# Editing a minibinder against a DksA C4-type domain-containing protein

Our target is a DksA C4-type domain-containing protein from Actinomycetota: MDDPFDHIRARFSRLYEPYISIGKGWYPLLLELDAELTTIDPDLRYAQIKEKWGELRVYTTSDIDVVRAAIHRAEAKSRITCESCGAAGSMCKRGSWYRTLCESCAAESNYVPHQAR

Our starting binder has two helices and 81 residues: GRLEELEREREELQRYHRRRLRRFERLLDRLEAGIEAGGPGAEVYRRLYRAVYAEAQEFIEDFFRAMDALDREIMRERLAQ

Modelled complex:
């Protein structure tokens, strides 16, 4: 594995493939969330962790309100964090593809800001 | 409005998914215990485990299909602003 998520994969539900599909710019975001969730609900299992429509999406088995709130905060932060490098970013698009990227990373991959100011 | 309605529907679908997923997990736990007990009925427990696992997989596929449709609608609403 080329990412720092072995301990997170170990926490996946047996019903799910332990795929984690996010760019390196969001690695600290996920690691911080996992540490927080471990404190709140050590029995929590992951279902999916992925990027969808430029946002981090984290699905778990927990119905605890504090867990859901922590996940929502991390997902909200992902909407302003470049998925590629971790700098401040915003929603960008390339055709029908959406990513949250900083201006530099967007230019390198032919994405343009979608909600231009 | 419509965006808020779609987001509420998405939350409800996720709650339903979490409840059903926990139920499948508990059932699989009981069947796994039967397998690990190792008695002459272990093969029956293995067969039931596989059947329940397959049913859970169908449920999961249906859930993400529904979530994909909702996410597409929500994104369309957000961007059409």
């Amino acid at each position: 594995m080329d990412d720092p998520f072995d301990h997170i994969r170990a926490r996946f539900s047996r019903l799910y493939e332990p795929y984690i599909s996010i760019g390196k710019g969001w690695y600290p975001l996920l690691l911080e969330l996992d540490a927080e969730l471990t404190t709140i609900d050590p029995d929590l299992r992951y279902a999916q962790i992925k990027e969808k429509w430029g946002e981090l999406r984290v699905y778990t088995t927990s119905d605890i309100d504090v867990v859901r709130a922590a996940i929502h905060r991390a997902e909200a932060k992902s909407r302003i964090t470049c998925e590629s490098c971790g700098a401040a970013g915003s929603m960008c698009k390339r055709g029908s593809w959406y990513r949250t990227l900083c201006e530099s990373c967007a230019a390198e991959s032919n994405y343009v800001p979608h909600q231009a100011r | 409005g419509r965006l808020e309605e779609l987001e509420r529907e998405r939350e409800e679908l996720q709650r339903y998914h979490r409840r059903r997923l926990r139920r499948f997990e508990r059932l699989l736990d009981r069947l796994e215990a039967g397998i690990e007990a190792g008695g002459p009925g272990a093969e029956v427990y293995r067969r039931l485990y596989r059947a329940v696992y397959a049913e859970a997989q169908e449920f999961i596929e249906d859930f993400f299909r529904a979530m994909d449709a909702l996410d597409r609608e929500i994104m369309r609403e957000r961007l059409a602003q």

The binder's first helix lies along the target's loops at Arg14 to Tyr16 and Thr61 to Asp63. The second crosses the strands carrying the target's Gln48, Lys52, Arg57 and Tyr59 and reaches toward its Tyr98.

Every structure and outcome here is computed, so treat the effects on binding as informed guesses, not measurements. Each trial edits the best design so far, and edits carry forward only when we say so.

## Trial 1: isoleucine in place of Leu21, arginine in place of Leu27

We begin on the first helix, where Leu21 rests against the target's Leu15, Tyr16 and Thr61, and Leu27 has no lasting contact. If these edits were made, binding would probably improve greatly, so both carry forward.

Ile21 keeps the target's Leu15 and Tyr16, while Arg27 stays off the interface. Isoleucine may fit this hydrophobic patch better, but we cannot divide the credit.

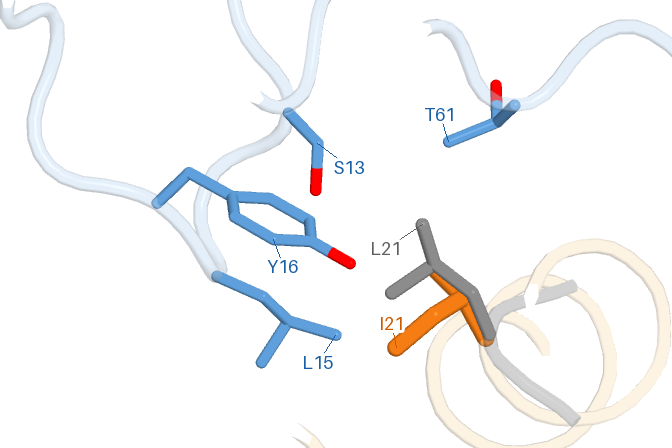
Isoleucine in place of Leu21 by the target's Leu15, Tyr16 and Thr61, with the old side chain gray, the new orange and target residues blue. In every panel, a dashed line is a polar contact in that particular model; the description keeps to bonds found in a majority of the models.

## Trial 2: aspartate in place of Phe64

On the second helix, Phe64 lies against the target's Tyr16, Gln48 and Tyr59. Computed against the best design so far, the edit is positive for binding, and we keep it.

Asp64 gives up the ring's packing and hydrogen bonds to the target's Gln48. An acid plausibly suits this polar spot near the target's Lys50.

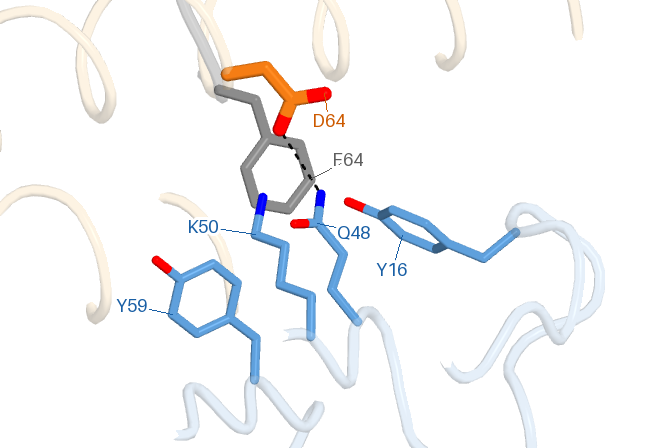
Aspartate in place of Phe64 by the target's Tyr16, Gln48, Lys50 and Tyr59.

## Trial 3: leucine in place of Gln14, lysine in place of Phe63

Gln14 grazes the target's Tyr59, and Phe63 packs against it. With these edits in place, predicted binding is weaker.

Leu14 now leans on that tyrosine, while Lys63 hydrogen bonds to the target's Gln48. Losing a ring and adding positive charge near basic strands may both cost something.

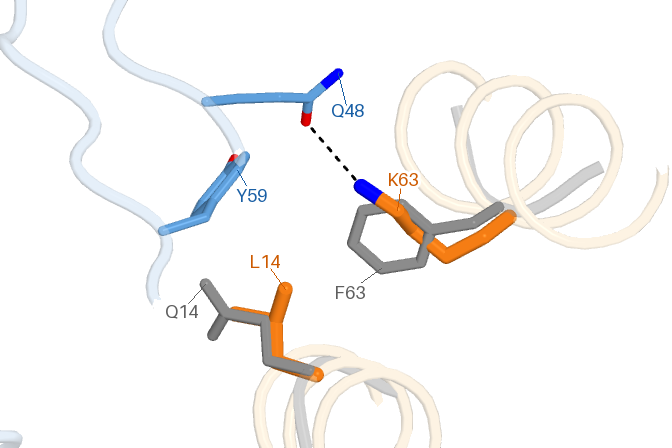
Lysine in place of Phe63 and leucine in place of Gln14 by the target's Gln48 and Tyr59.

## Trial 4: alanine in place of Arg22, asparagine in place of Asp71, glycine in place of Leu79

Arg22 hydrogen bonds to the backbone of the target's Thr61 and pairs with its Asp63. Asp71 forms salt bridges with the target's Lys52 and Arg57, and Leu79 sits against its Tyr98 and His114. If we made these edits, binding would probably suffer badly.

Ala22 and Gly79 lose contact, and Asn71 only brushes the target's Trp53. Three attachment points go together, and any could matter.

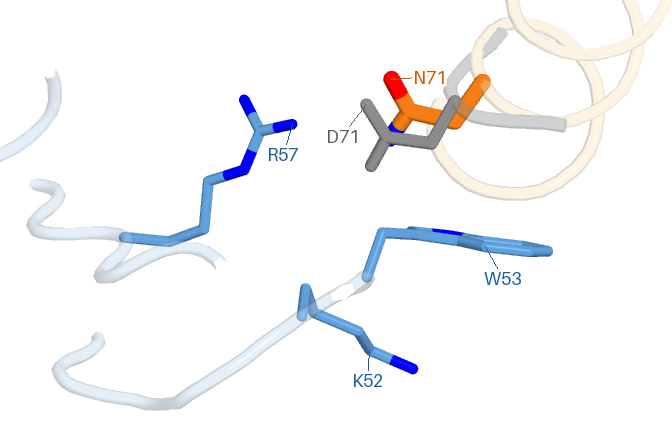
Asparagine in place of Asp71 by the target's Lys52, Trp53 and Arg57.

## Trial 5: lysine in place of Arg18, tyrosine in place of Asp68

Arg18 runs along the target's Thr60 to Asp63, hydrogen bonding to the Ser62 backbone and pairing with Asp63. The binder's Asp68 pairs with the target's Lys52. The computed outcome is negative for binding.

Lys18 still hydrogen bonds to the target's backbone, but neither it nor Tyr68 keeps a salt bridge, which likely explains the drop.

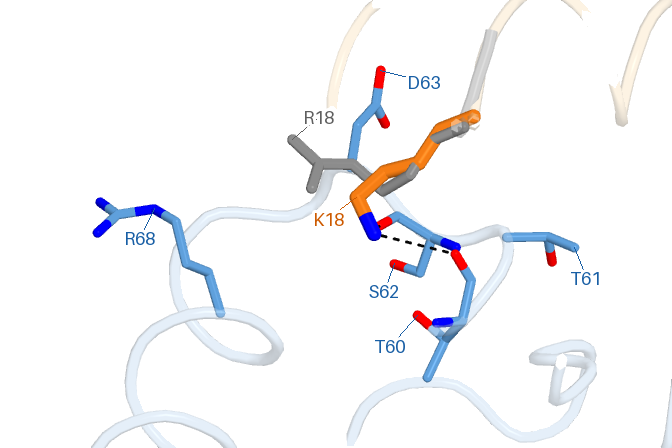
Lysine in place of Arg18 by the target's Thr60 to Asp63 and Arg68.

## Trial 6: aspartate in place of Glu11, tyrosine in place of Phe24

Glu11 just reaches the target's Arg68 and His72, and Phe24 skims its Leu15. With both edits, predicted binding is about the same.

Asp11 loses touch, and Tyr24 skims the same leucine. Both positions seem peripheral.

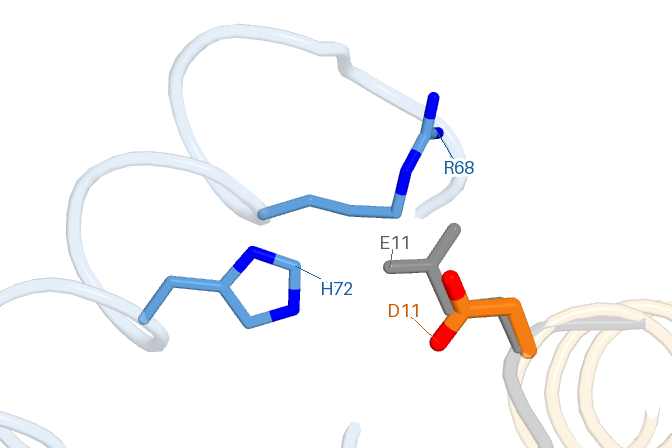
Aspartate in place of Glu11 by the target's Arg68 and His72.

## Trial 7: glutamine in place of Ile21, threonine in place of Arg78

Ile21 covers the target's Leu15 and Tyr16, and Arg78 pairs with its Glu55. Were these edits made, binding would probably be compromised.

Gln21 hydrogen bonds to the target's Ser13 but leaves its Leu15, and Thr78 loses the salt bridge. A polar amide may be a poor cover for that leucine.

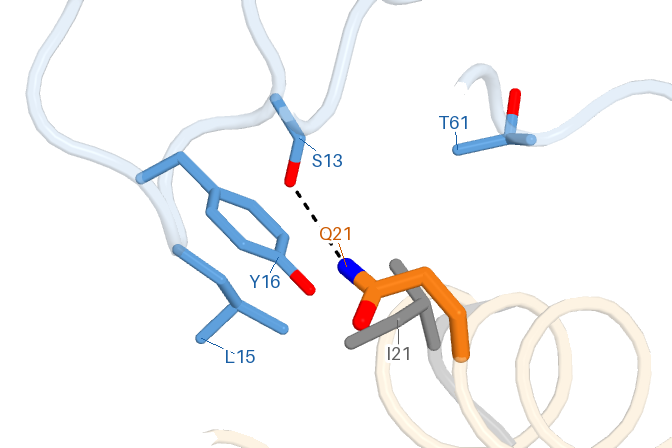
Glutamine in place of Ile21 by the target's Ser13, Leu15, Tyr16 and Thr61.

## Trial 8: glutamate in place of Arg10, tyrosine in place of His17, tyrosine in place of Asp29

Arg10 sits near the target's like-charged Arg57, His17 hydrogen bonds to its Tyr16, and Asp29 pairs with its Arg14. Computed binding comes out weaker.

Glu10 gains a salt bridge to the target's Arg57, but neither tyrosine finds a steady partner. The losses apparently outweigh the gain.

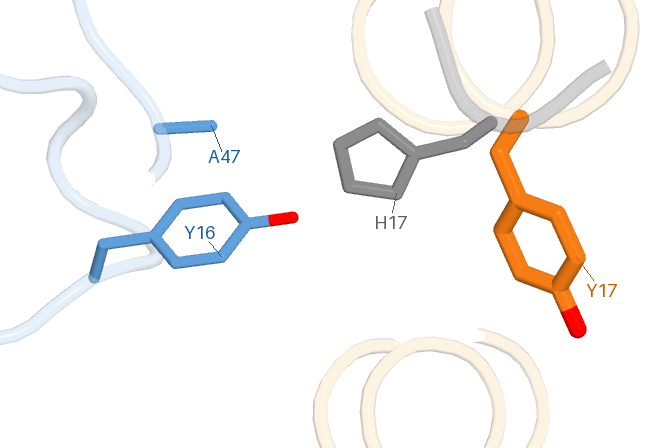
Tyrosine in place of His17 by the target's Tyr16 and Ala47.

## Trial 9: tyrosine in place of Asp29, histidine in place of Tyr53, serine in place of Asp64

Asp29, Tyr53 and Asp64 engage the target's Arg14, Leu15 and Gln48, respectively. With these edits in place, predicted binding falls.

Tyr29 loses contact, and His53 and Ser64 make only glancing ones. A salt bridge, ring packing and a hydrogen bond all go, so the blame may be shared.

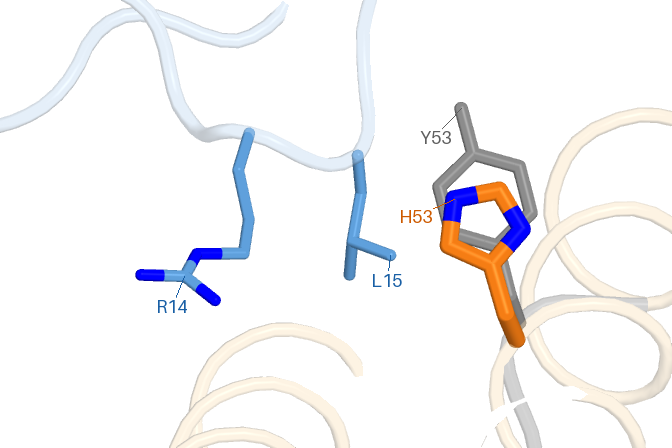
Histidine in place of Tyr53 by the target's Arg14 and Leu15.

## Trial 10: tyrosine in place of Glu11, glutamine in place of Leu28, valine in place of Leu79

Glu11 grazes the target's Arg68 and His72, Leu28 lies on its Arg14 and Leu15, and Leu79 meets its Tyr98 and His114. If we made these edits, binding would probably be essentially untouched.

Tyr11 and Gln28 hydrogen bond to the target's Arg68 and Arg14, respectively, and Val79 keeps its His114. The new bonds may offset the lost packing.

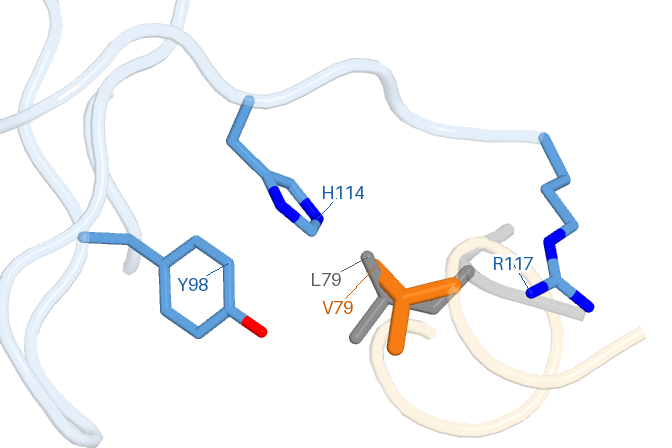
Valine in place of Leu79 by the target's Tyr98, His114 and Arg117.

## Trial 11: methionine in place of His17, glutamine in place of Tyr49

His17 hydrogen bonds to the target's Tyr16, and Tyr49 brushes its Arg14. The computed outcome is flat for binding.

Gln49 makes no steady contact, while Met17 settles against the target's Tyr59. Packing there can apparently stand in for the hydrogen bond.

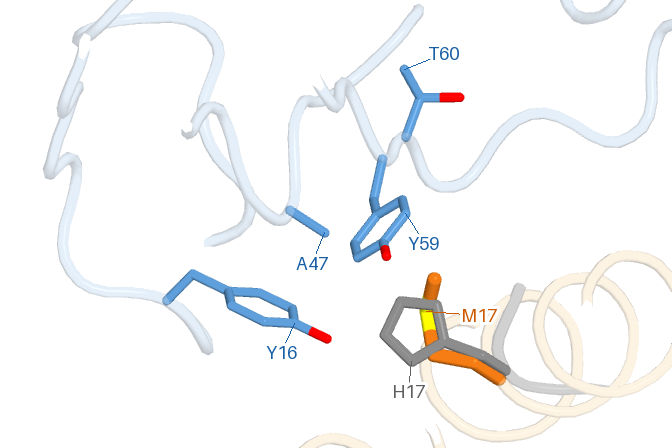
Methionine in place of His17 by the target's Tyr16, Ala47, Tyr59 and Thr60.

## Trial 12: glutamine in place of Glu25

Glu25 hydrogen bonds to the target's Ser13 and makes a backbone hydrogen bond with its Arg14. With this edit, predicted binding is weaker.

Gln25 keeps both bonds, so the contacts don't explain it. We might infer that negative charge helps beside the target's Arg14.

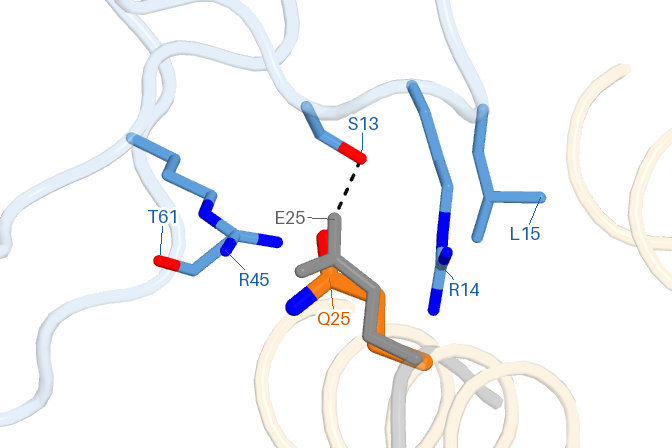
Glutamine in place of Glu25 by the target's Ser13, Arg14 and Leu15.

## Trial 13: glutamine in place of Arg10, alanine in place of Arg72

Arg10 lies near the target's Arg57, and Arg72 hardly reaches its Trp53. Were both edits made, binding would probably stay about level.

Gln10 and Ala72 touch those same partners lightly. The like-charge pairing that disappears seems to have cost little.

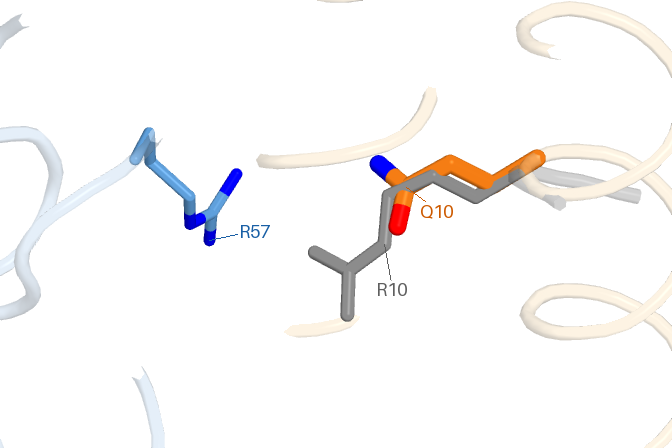
Glutamine in place of Arg10 by the target's Arg57.

## Trial 14: asparagine in place of Arg18, tyrosine in place of Glu25

Arg18 grips the target's loop around Asp63, and Glu25 bonds with its Ser13 and Arg14. The computed outcome is strongly negative for binding.

Both replacements still hydrogen bond to those loops, but the salt bridge to the target's Asp63 from position 18 is gone, and the binder's Arg22 lets go of the target's Thr61. Neutral groups seem poor substitutes for these charges.

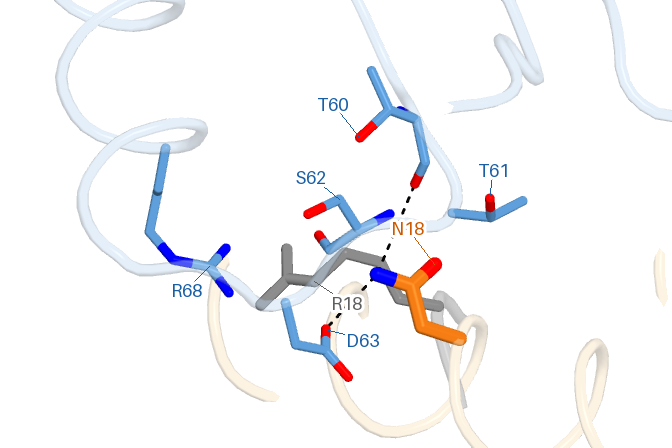
Asparagine in place of Arg18 by the target's Thr60 to Asp63 and Arg68.

## Trial 15: methionine in place of Arg10, valine in place of Tyr53

Arg10 neighbors the target's Arg57, and Tyr53 rests on its Leu15. With these edits in place, predicted binding declines.

Neither new residue holds a contact. Since Arg10 seemed dispensable in trial 13, the missing ring is the likelier cause.

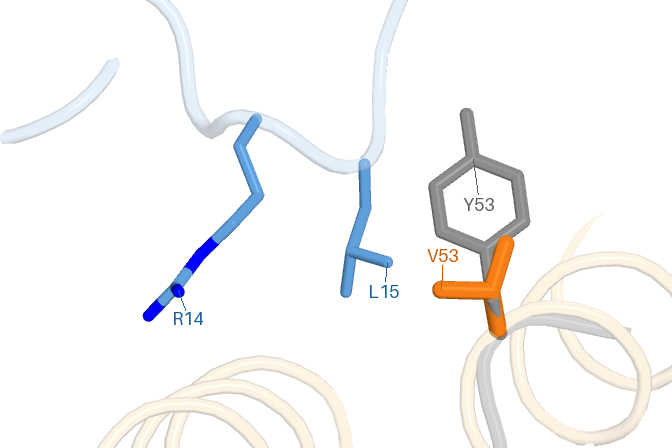
Valine in place of Tyr53 by the target's Arg14 and Leu15.

## Trial 16: glutamine in place of Glu11, alanine in place of Ile60, serine in place of Asp64

Glu11 skims the target's Arg68 and His72, Ile60 packs against its Tyr16, and Asp64 bonds to its Gln48. If we made these edits, binding would probably be severely compromised.

Gln11 loses touch, Ala60 offers the tyrosine less surface, and Ser64 drops the hydrogen bond. The binder's Gln57 also releases the backbone of the target's Leu15, suggesting a looser central interface.

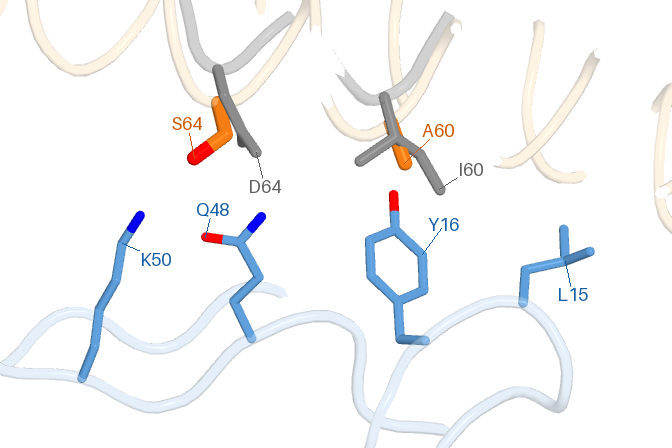
Alanine in place of Ile60 and serine in place of Asp64 by the target's Leu15, Tyr16, Gln48 and Lys50.

## Trial 17: phenylalanine in place of Gln14

Gln14 makes only slight contact with the target's Tyr59. Computed against the best design so far, the edit is negative for binding.

Phe14 does pack against that tyrosine, so the contacts give no clear explanation. Together with Leu14 earlier, this hints that hydrophobic groups are unhelpful here.

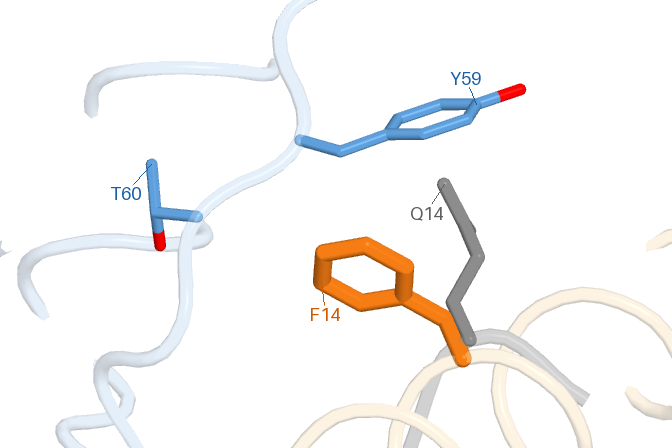
Phenylalanine in place of Gln14 by the target's Tyr59 and Thr60.

## Trial 18: serine in place of Gly39, phenylalanine in place of Tyr53, glutamate in place of Met67

Gly39 sits in a loop off the interface, Tyr53 lies on the target's Leu15, and Met67 grazes its Lys52 and Tyr59. With these edits in place, predicted binding is stronger, and all three carry forward.

Ser39 stays clear, and Phe53 covers the target's Arg14 as well as Leu15. Glu67 forms salt bridges with the target's Lys52 and Arg57 and hydrogen bonds to its Tyr59. An acid suits that basic patch, though its contribution isn't isolated.

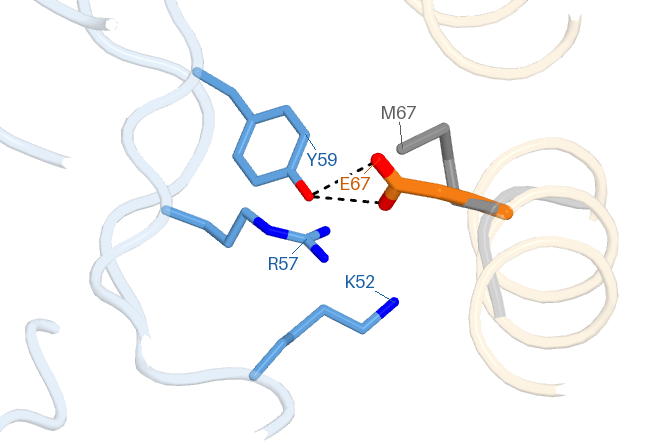
Glutamate in place of Met67 by the target's Lys52, Arg57 and Tyr59.

## Trial 19: leucine in place of Glu5, tyrosine in place of Phe53, aspartate in place of Glu67

Glu5 has no steady partner, Phe53 covers the target's Arg14 and Leu15, and Glu67 engages its Lys52, Arg57 and Tyr59. Were these edits made, binding would probably change little.

Leu5 stays clear, Tyr53 keeps the target's Leu15, and Asp67 keeps its Tyr59 but loses both salt bridges. Those bridges, then, may not be essential.

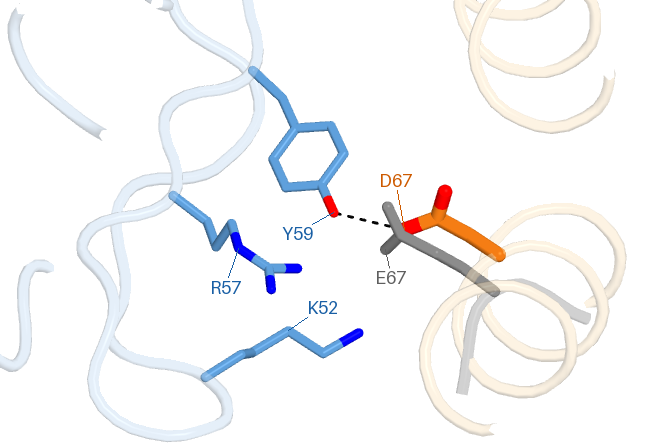
Aspartate in place of Glu67 by the target's Lys52, Arg57 and Tyr59.

## What this target wants from a binder

The best design overall comes from trial 18: GRLEELEREREELQRYHRRRIRRFERRLDRLEAGIEAGSPGAEVYRRLYRAVFAEAQEFIEDFDRAEDALDREIMRERLAQ

It carries Ile21, Arg27, Ser39, Phe53, Asp64 and Glu67, and is predicted to bind far better than the starting design.

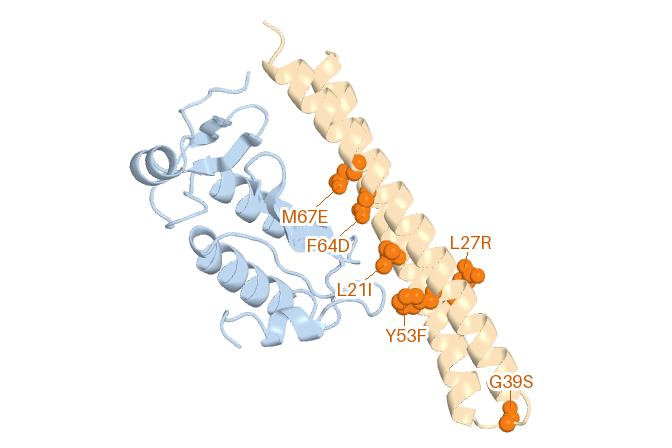
The whole final complex, with the target pale blue, the binder pale orange and side chains that differ from the start as orange spheres.

The predictions favor hydrophobic cover for the target's Leu15 and Tyr16: isoleucine at binder positions 21 and 60, and phenylalanine or tyrosine at 53. They also favor keeping the binder's Phe63 against the target's Tyr59.

Around that core, they favor matched charges: arginines at binder positions 18 and 22 for the target's Asp63 loop, acids at 25 and 29 by its Arg14, and acids at 64, 67, 68 and 71 along its basic strands.

They argue against neutralizing those charges, shrinking the core side chains, or placing a hydrophobic group at binder position 14. Most of this evidence comes from combined edits; the preferences for Asp64 over phenylalanine, Glu25 over glutamine and Gln14 over phenylalanine each rest on a single edit.